User: The target is the alanine and proline rich membrane protein from Mycobacterium simiae complex.

Target sequence: MGLLAVATSSRQVFDAGSRYLSTKLAEQPATPPDLAAAIQKLANIYQQLAIDYLAEAPDSETNPLIRAGTDAHTTIEGLCK

Starting antibody Fv, numbered sequentially along each chain: VH: DVQLQESGPSLVKPSQTLSLTCSVTGDSITRRGWSWIRKFPGNRLEYMGYVDYDGSTYYNPSLKSRISITRDTSKNQYYLDLNSVTTEDTATYYCANHRAEYWGQGTLVTVSA VL: DIVLTQSPATLSVTPGNSVSLSCRASQSVDIFLHWYQQKSHESPRLLIKFAVVRESGIPSRFSGSGSGTDFTLSINSVETEDFGMYFCQQFYNDLETFGGGTKLEIK

Computed backbone of the complex, before any changes:
Amino acid sequence: MGLLAVATSSRQVFDAGSRYLSTKLAEQPATPPDLAAAIQKLANIYQQLAIDYLAEAPDSETNPLIRAGTDAHTTIEGLCK
Amino acid sequence: DVQLQESGPSLVKPSQTLSLTCSVTGDSITRRGWSWIRKFPGNRLEYMGYVDYDGSTYYNPSLKSRISITRDTSKNQYYLDLNSVTTEDTATYYCANHRAEYWGQGTLVTVSA
Amino acid sequence: DIVLTQSPATLSVTPGNSVSLSCRASQSVDIFLHWYQQKSHESPRLLIKFAVVRESGIPSRFSGSGSGTDFTLSINSVETEDFGMYFCQQFYNDLETFGGGTKLEIK
């Protein structure tokens, strides 16, 4: 993704990812409710991961968020088929 | 700085249990998940499994009946036990954190009669 | 299982030239992919995390790009110290997998 090519830290990549998802969702108001909720959940998870990487949080905080993020991504992929 | 060091035997006989120790310095073992990864002859890497920050474990299904990963938080160490080894288990064994950002030096284990 | 296919298997390059190494995933792994370098008799060294983030201490000639299924590691102006094996690794699920590697060697 061209958006991620400018990131230089984990915080920045998750911030950029969160903003990209939120912008895409706002641009497409006809998005089905289940898909919109899943995209919003992923954007929120990315925002929390950005905060956690800025704060150098332990795995007890980041591991559950990464798992939630990959689960949300899998849900999105399934809904887009 | 987190540092990892593998220790254990370099030669194990078939049908025995391979047992390795990873000593961790520079961080508490309870702050992270910790994994074992091995490299076979021919440069193939295999993720064997991990023990997470809370003590829960995940094992590669190909090894699930033979593998155990445990830890001792008072010694800041975690362990690999691989049961019933064969010559196909000959590999360099690495300890690493869960997502493999820090690696030990590796220890070659040969399984041979 | 998520299969990572690295290409080419071997890449011969004259120092000073630039190269790109490919890693393709059998299904989307979003940005949950790392790149590693492993020189002879050394442990793997993390180069790029989350597909695009250069690890601290890694020279700026290394960069990562891509997301989803297609990922690229680029090395601008290859130096003699860069020769060795390069691996990608996904951590999208608990069964983390590695690519088969690309050997970067002197032409």

All structures and binding effects here are predicted from modelled interfaces, not measured.

Light Asp30 hydrogen-bonds to target Tyr46 and rests against His73. Should D30Y go into affinity maturation?

Expert: Yes; it is predicted to boost binding. Tyr30 keeps the contact with target His73 and trades the Tyr46 bond for packing and a hydrogen bond with Glu77. Its longer reach probably helps, though contacts also shift elsewhere. This variant becomes the parent for further mutations.

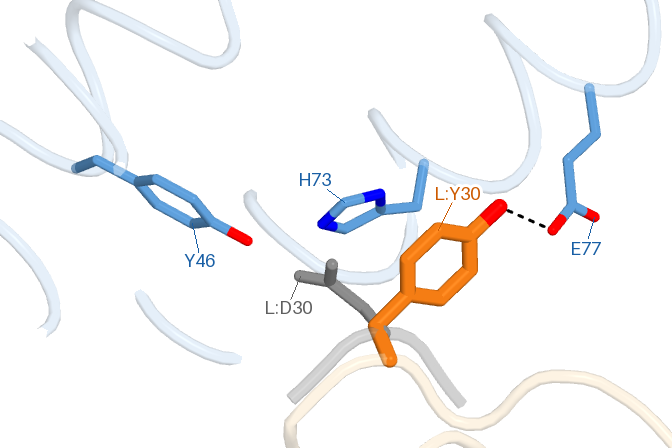
Light D30Y, old side chain gray and new orange, with target Tyr46, His73 and Glu77 in blue. Throughout, dashed lines are the polar contacts of just the one model drawn; the discussion ignores those that don't recur across predictions.

User: Heavy Glu101 lies near the like-charged target Asp59. Is E101D neutral for binding?

Expert: Yes, about neutral in the predictions. Asp101 makes no steady contact, suggesting that any repulsion it relieves matters little. The parent stays.

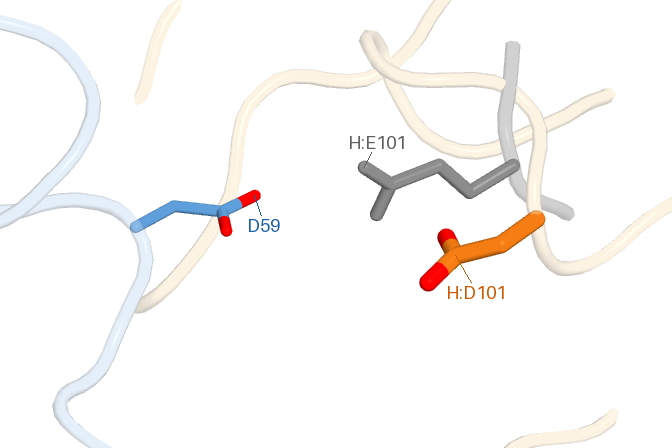
Heavy E101D with target Asp59.

User: Light Tyr30 contacts target His73 and Glu77. Which way does Y30E move binding?

Expert: Sharply downward in the model, so Tyr30 stays. No reliable pose emerges. Glutamate removes the ring and may bring negative charge closer to target Glu77 than the original aspartate does.

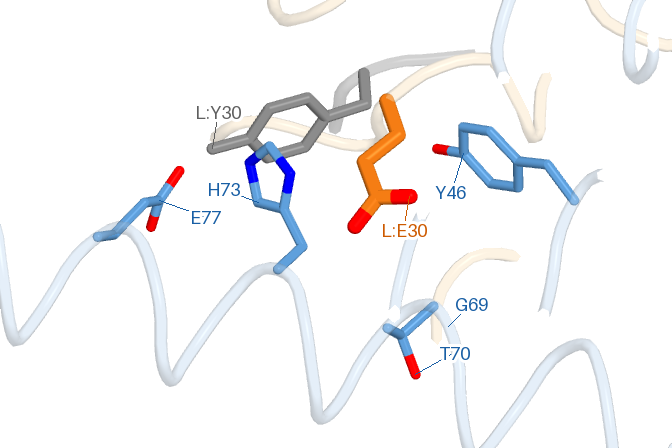
Light Y30E with target Tyr46, His73 and Glu77.

User: Heavy Arg31 contacts target Pro58 and Ser60, and light Phe91 meets target Ile66. Heavy Gly33 and light Arg54 graze target Asn63 and Thr8, respectively. Should heavy R31E and G33R with light R54S and F91D go forward?

Expert: No; together they are predicted to undermine binding badly. The pose is uncertain. Crowding at heavy 33 or a charge beside target Ile66 could contribute, but neither is isolated.

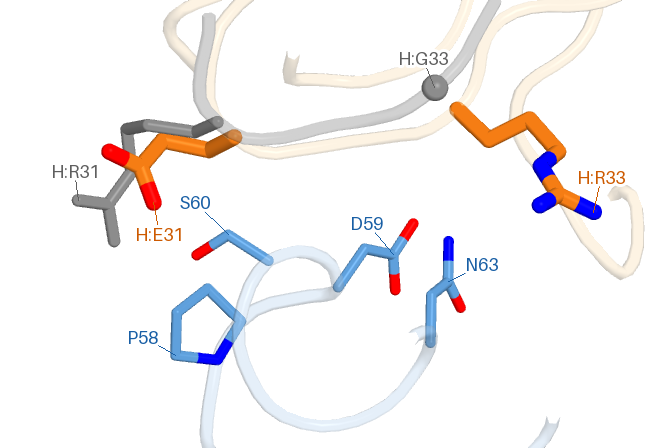
Heavy R31E and G33R with target Pro58, Asp59, Ser60 and Asn63.

User: Light Asn93 only brushes target Arg67. Is N93T a neutral change?

Expert: Yes, predicted binding is similar. Threonine also just brushes target Arg67, so this position seems peripheral. The parent keeps Asn93.

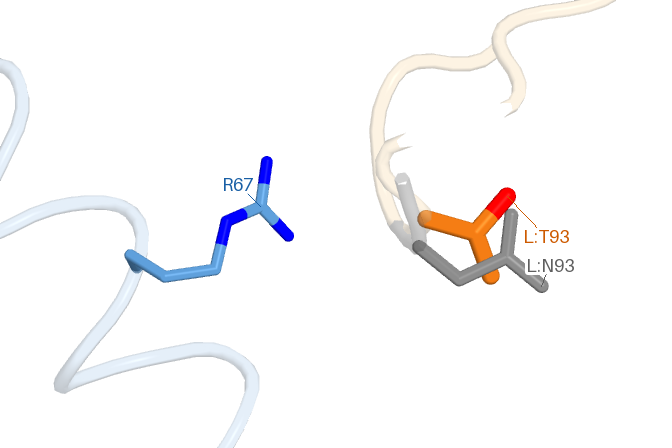
Light N93T with target Arg67.

User: Heavy Arg99 hydrogen-bonds to target Asn63 and sits near the like-charged Arg67. In which direction does R99E shift binding?

Expert: No clear shift is predicted. Glu99 loses the bond and lies near target Asp59, perhaps exchanging one repulsion for another. Heavy Arg99 stays.

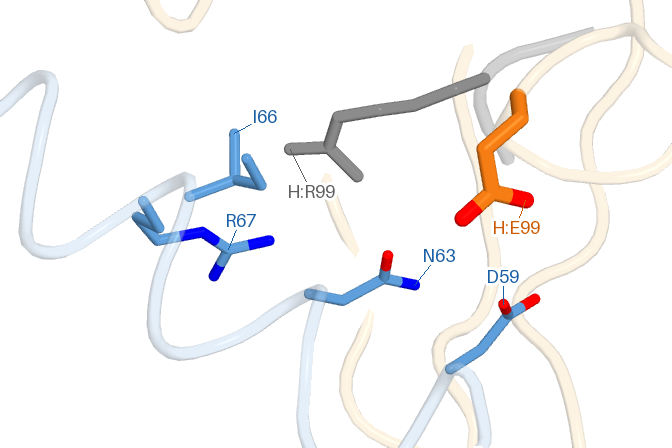
Heavy R99E with target Asp59, Asn63 and Arg67.

User: Heavy Arg31 contacts target Pro58 and Ser60, and heavy Arg32 forms a salt bridge with target Asp59. Light Tyr30 and Tyr92 line the target helix from Arg67 to Glu77. Should heavy R31I and R32G with light Y30E and Y92G advance?

Expert: No; expected binding is far weaker, with no dependable pose. Light Y30E is already damaging alone and may be enough to explain this, leaving the other mutations' effects unknown.

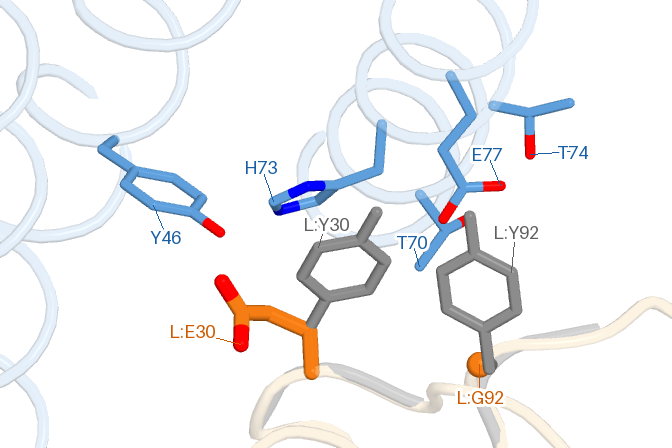
Light Y92G and Y30E, laid onto the parent's pose, with target Thr70, His73, Thr74 and Glu77.

User: Heavy Arg31 and Tyr53 together touch target Pro58, Ser60 and Pro64. Light Phe32 lies against target Ile66 and Thr70, and light Asp94 pairs with target Arg67. Is combining heavy R31A and Y53I with light F32L and D94N neutral?

Expert: No, it is predicted to be very detrimental, and the parent stands. The antibody cannot be placed reliably. Losing two aromatic rings and a salt bridge is a plausible collective cause.

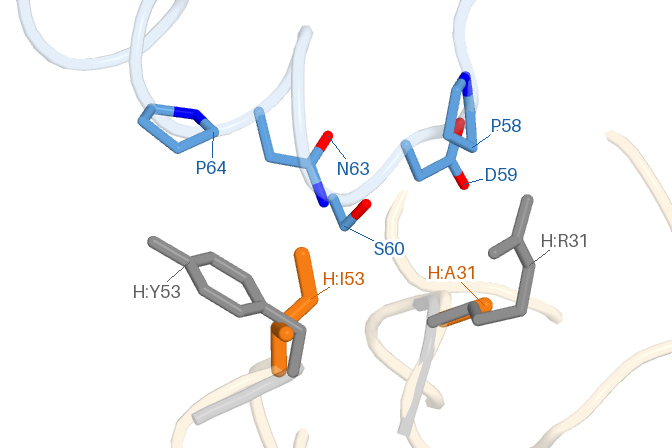
Heavy Y53I and R31A with target Pro58, Ser60 and Pro64.

User: Heavy Asp52 scarcely reaches target Asn63. Which way does binding go with D52E?

Expert: Upward: modelled binding improves. Glu52 hydrogen-bonds to target Asn63, probably because the extra methylene brings its carboxylate within range of the amide. E52 joins the parent.

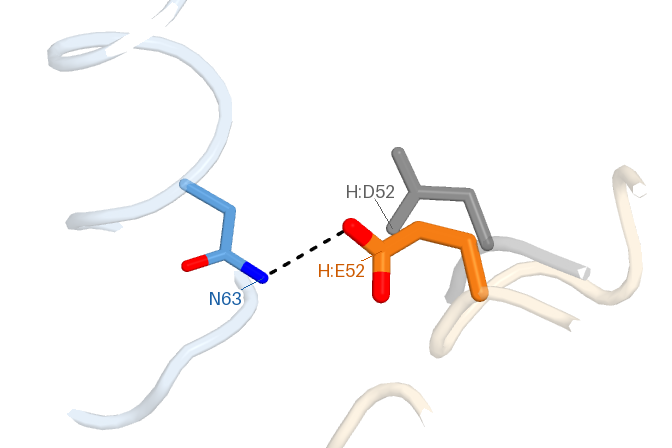
Heavy D52E with target Asn63.

User: Light Phe50 nestles against target Ser10, Phe14, Tyr53 and Ile66. Should F50D be included?

Expert: No; it is expected to weaken binding severely. No credible pose remains, probably because a small, charged side chain suits this largely hydrophobic patch poorly.

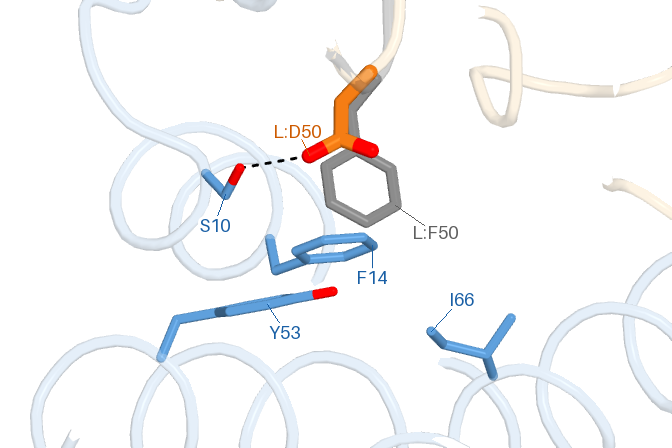
Light F50D with target Ser10, Phe14, Tyr53 and Ile66.

User: Light Tyr92 lies against target Thr70 and His73 and hydrogen-bonds with Arg67, Thr70 and Thr74. Is Y92E neutral?

Expert: No, computed binding is far worse, so Tyr92 stays. Glu92 still bonds to target Thr70 and Thr74 but loses His73 and Arg67, while light Tyr30 shifts from target Glu77 to Tyr46. Polar contacts apparently cannot replace the ring.

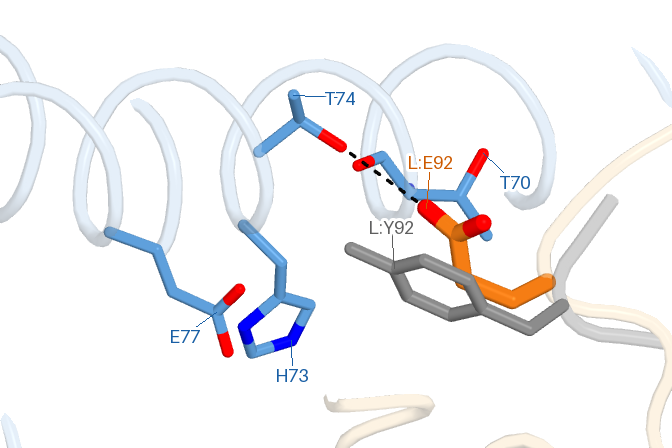
Light Y92E with target Thr70, His73, Thr74 and Glu77.

User: Heavy Arg99 now touches target Ile66, still bonding to Asn63 near Arg67. What direction does binding take with R99Q?

Expert: Predicted binding holds about level. Gln99 keeps the bond to target Asn63, but both it and light Phe50 lose contact with target Ile66. Reduced repulsion may offset the lost packing. The parent is unchanged.

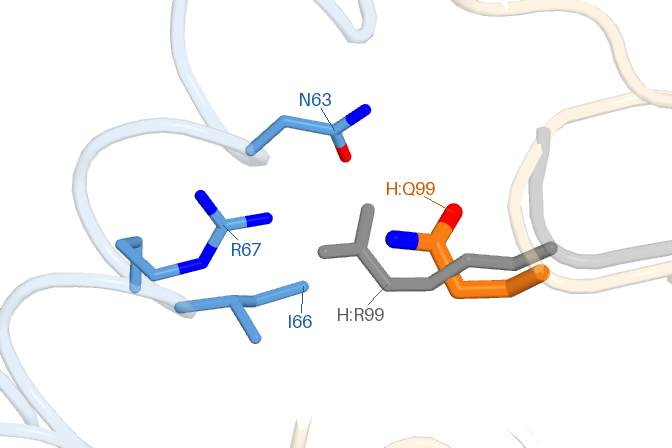
Heavy R99Q with target Asn63, Ile66 and Arg67.

User: Heavy Ala100 and light Leu95 lack steady contacts, light Ser28 grazes target Glu77, and light Asp94 forms a salt bridge with target Arg67. Should heavy A100H with light S28N, D94R and L95H go forward?

Expert: Yes; the set is predicted to boost binding, and all four enter the parent. The contacts do not explain why: light Arg94 puts a like charge near target Arg67, and the other three make no steady contact.

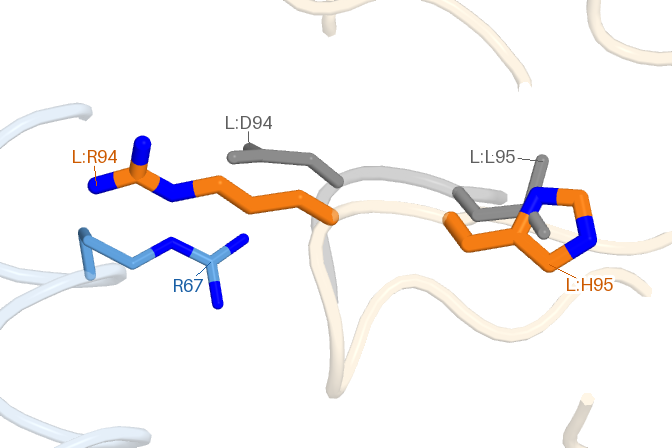
Light D94R and L95H with target Arg67.

User: Light Phe32 covers target Ile66, Thr70 and His73. Is F32L alone neutral?

Expert: No, it is strongly detrimental in the predictions. Leucine only skims target Thr70, suggesting that hydrophobicity without the broad ring is insufficient. The parent keeps Phe32.

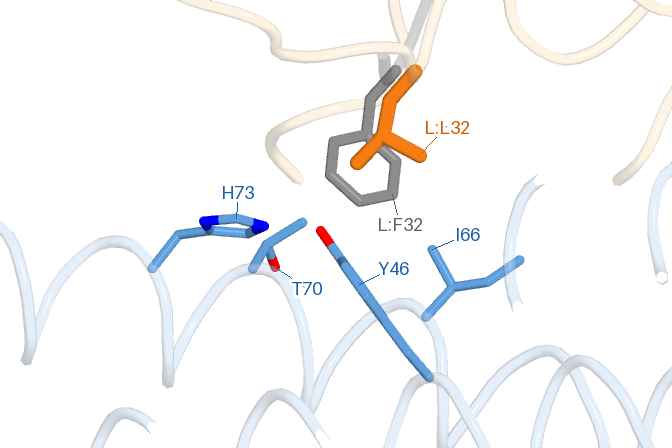
Light F32L with target Ile66, Thr70 and His73.

User: Heavy His98 makes slight contact with target Asn63. Which way does H98R move binding?

Expert: Upward: predicted binding improves, and this variant becomes the parent. Arg98 itself still only grazes target Asn63. However, target Asp59 gains a hydrogen bond from the heavy Gly33 backbone and packing from heavy Tyr53, although the like-charged heavy Glu52 is now close too. The benefit may come indirectly, from resettled loops.

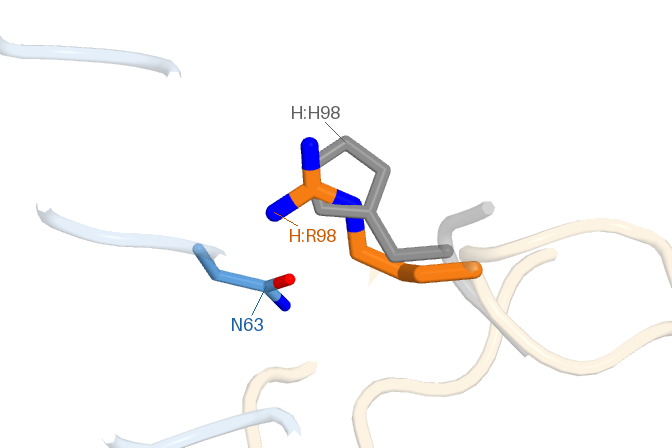
Heavy H98R with target Asn63.

User: Light Phe32 still spans target Ile66, Thr70 and His73. Should F32G go into maturation?

Expert: No; modelled binding falls steeply, and no trustworthy pose emerges. Glycine removes the side chain entirely, so lost ring packing is again the likely cause.

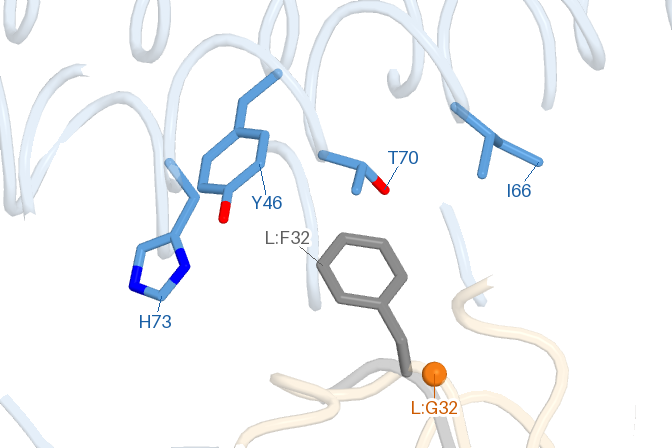
Light F32G with target Ile66, Thr70 and His73.

User: Heavy Tyr53 touches target Asp59 and Ser60, while heavy Arg99 now bonds to target Ala57, Asp59 and Thr62. Light Phe32 has the same contacts, and light Lys49, in the framework, brushes target Ser10. Is heavy Y53T and R99W with light F32S and K49L a neutral combination?

Expert: No, it is predicted to be highly detrimental, so the parent stays. The pose is unresolved. Losing light Phe32 is a likely contributor given its single mutations, but the four effects cannot be separated.

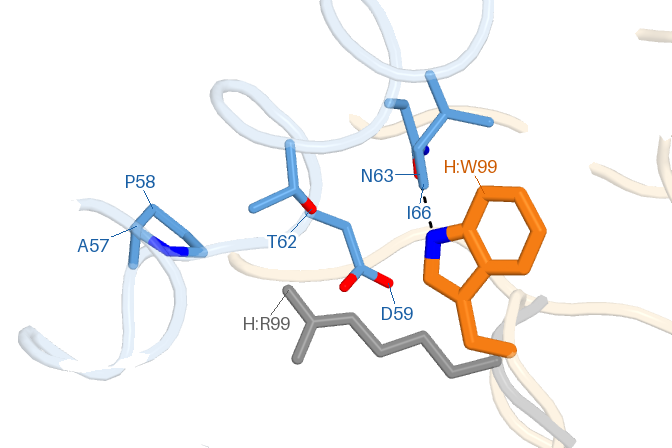
Heavy R99W with target Ala57, Asp59 and Thr62.

User: Which design is best overall, and what does this target want from a binder?

Expert: The current parent, with heavy D52E, H98R and A100H and light S28N, D30Y, D94R and L95H. It is predicted to bind far better than the start, with a confidently modelled interface.

Final sequence: VH: DVQLQESGPSLVKPSQTLSLTCSVTGDSITRRGWSWIRKFPGNRLEYMGYVEYDGSTYYNPSLKSRISITRDTSKNQYYLDLNSVTTEDTATYYCANRRHEYWGQGTLVTVSA VL: DIVLTQSPATLSVTPGNSVSLSCRASQNVYIFLHWYQQKSHESPRLLIKFAVVRESGIPSRFSGSGSGTDFTLSINSVETEDFGMYFCQQFYNRHETFGGGTKLEIK

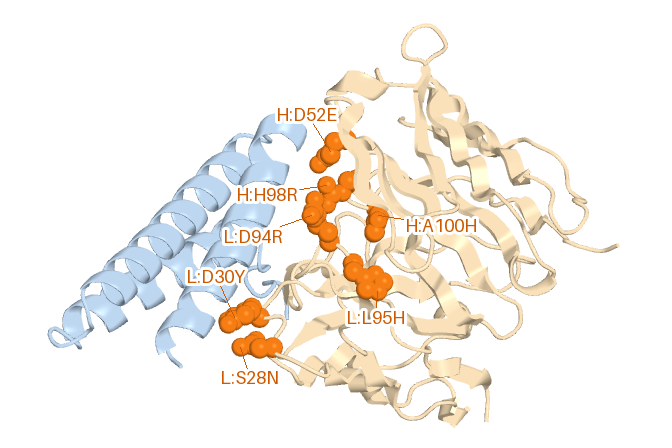
The final complex, target pale blue and binder pale orange, with side chains that differ from the start as orange spheres.

The predictions favor an interface carried by light-chain aromatics. Light Phe50 covers the patch around target Phe14 and Tyr53, while light Phe32, Tyr92 and Tyr30 follow the target helix from Ile66 to Glu77, the tyrosines adding hydrogen bonds.

On the heavy chain, they favor glutamate at 52, long enough to reach target Asn63, and arginine at 98, accompanied by closer loop contacts with target Asp59. Heavy 99 tolerates glutamate or glutamine in the parents where they are tried, and conservative changes at heavy 101 and light 93 matter little. Heavy A100H and light S28N, D94R and L95H are supported only as a set.

The predictions argue against replacing the rings at light 30, 50 or 92 with acids, and against shrinking light Phe32, even to leucine.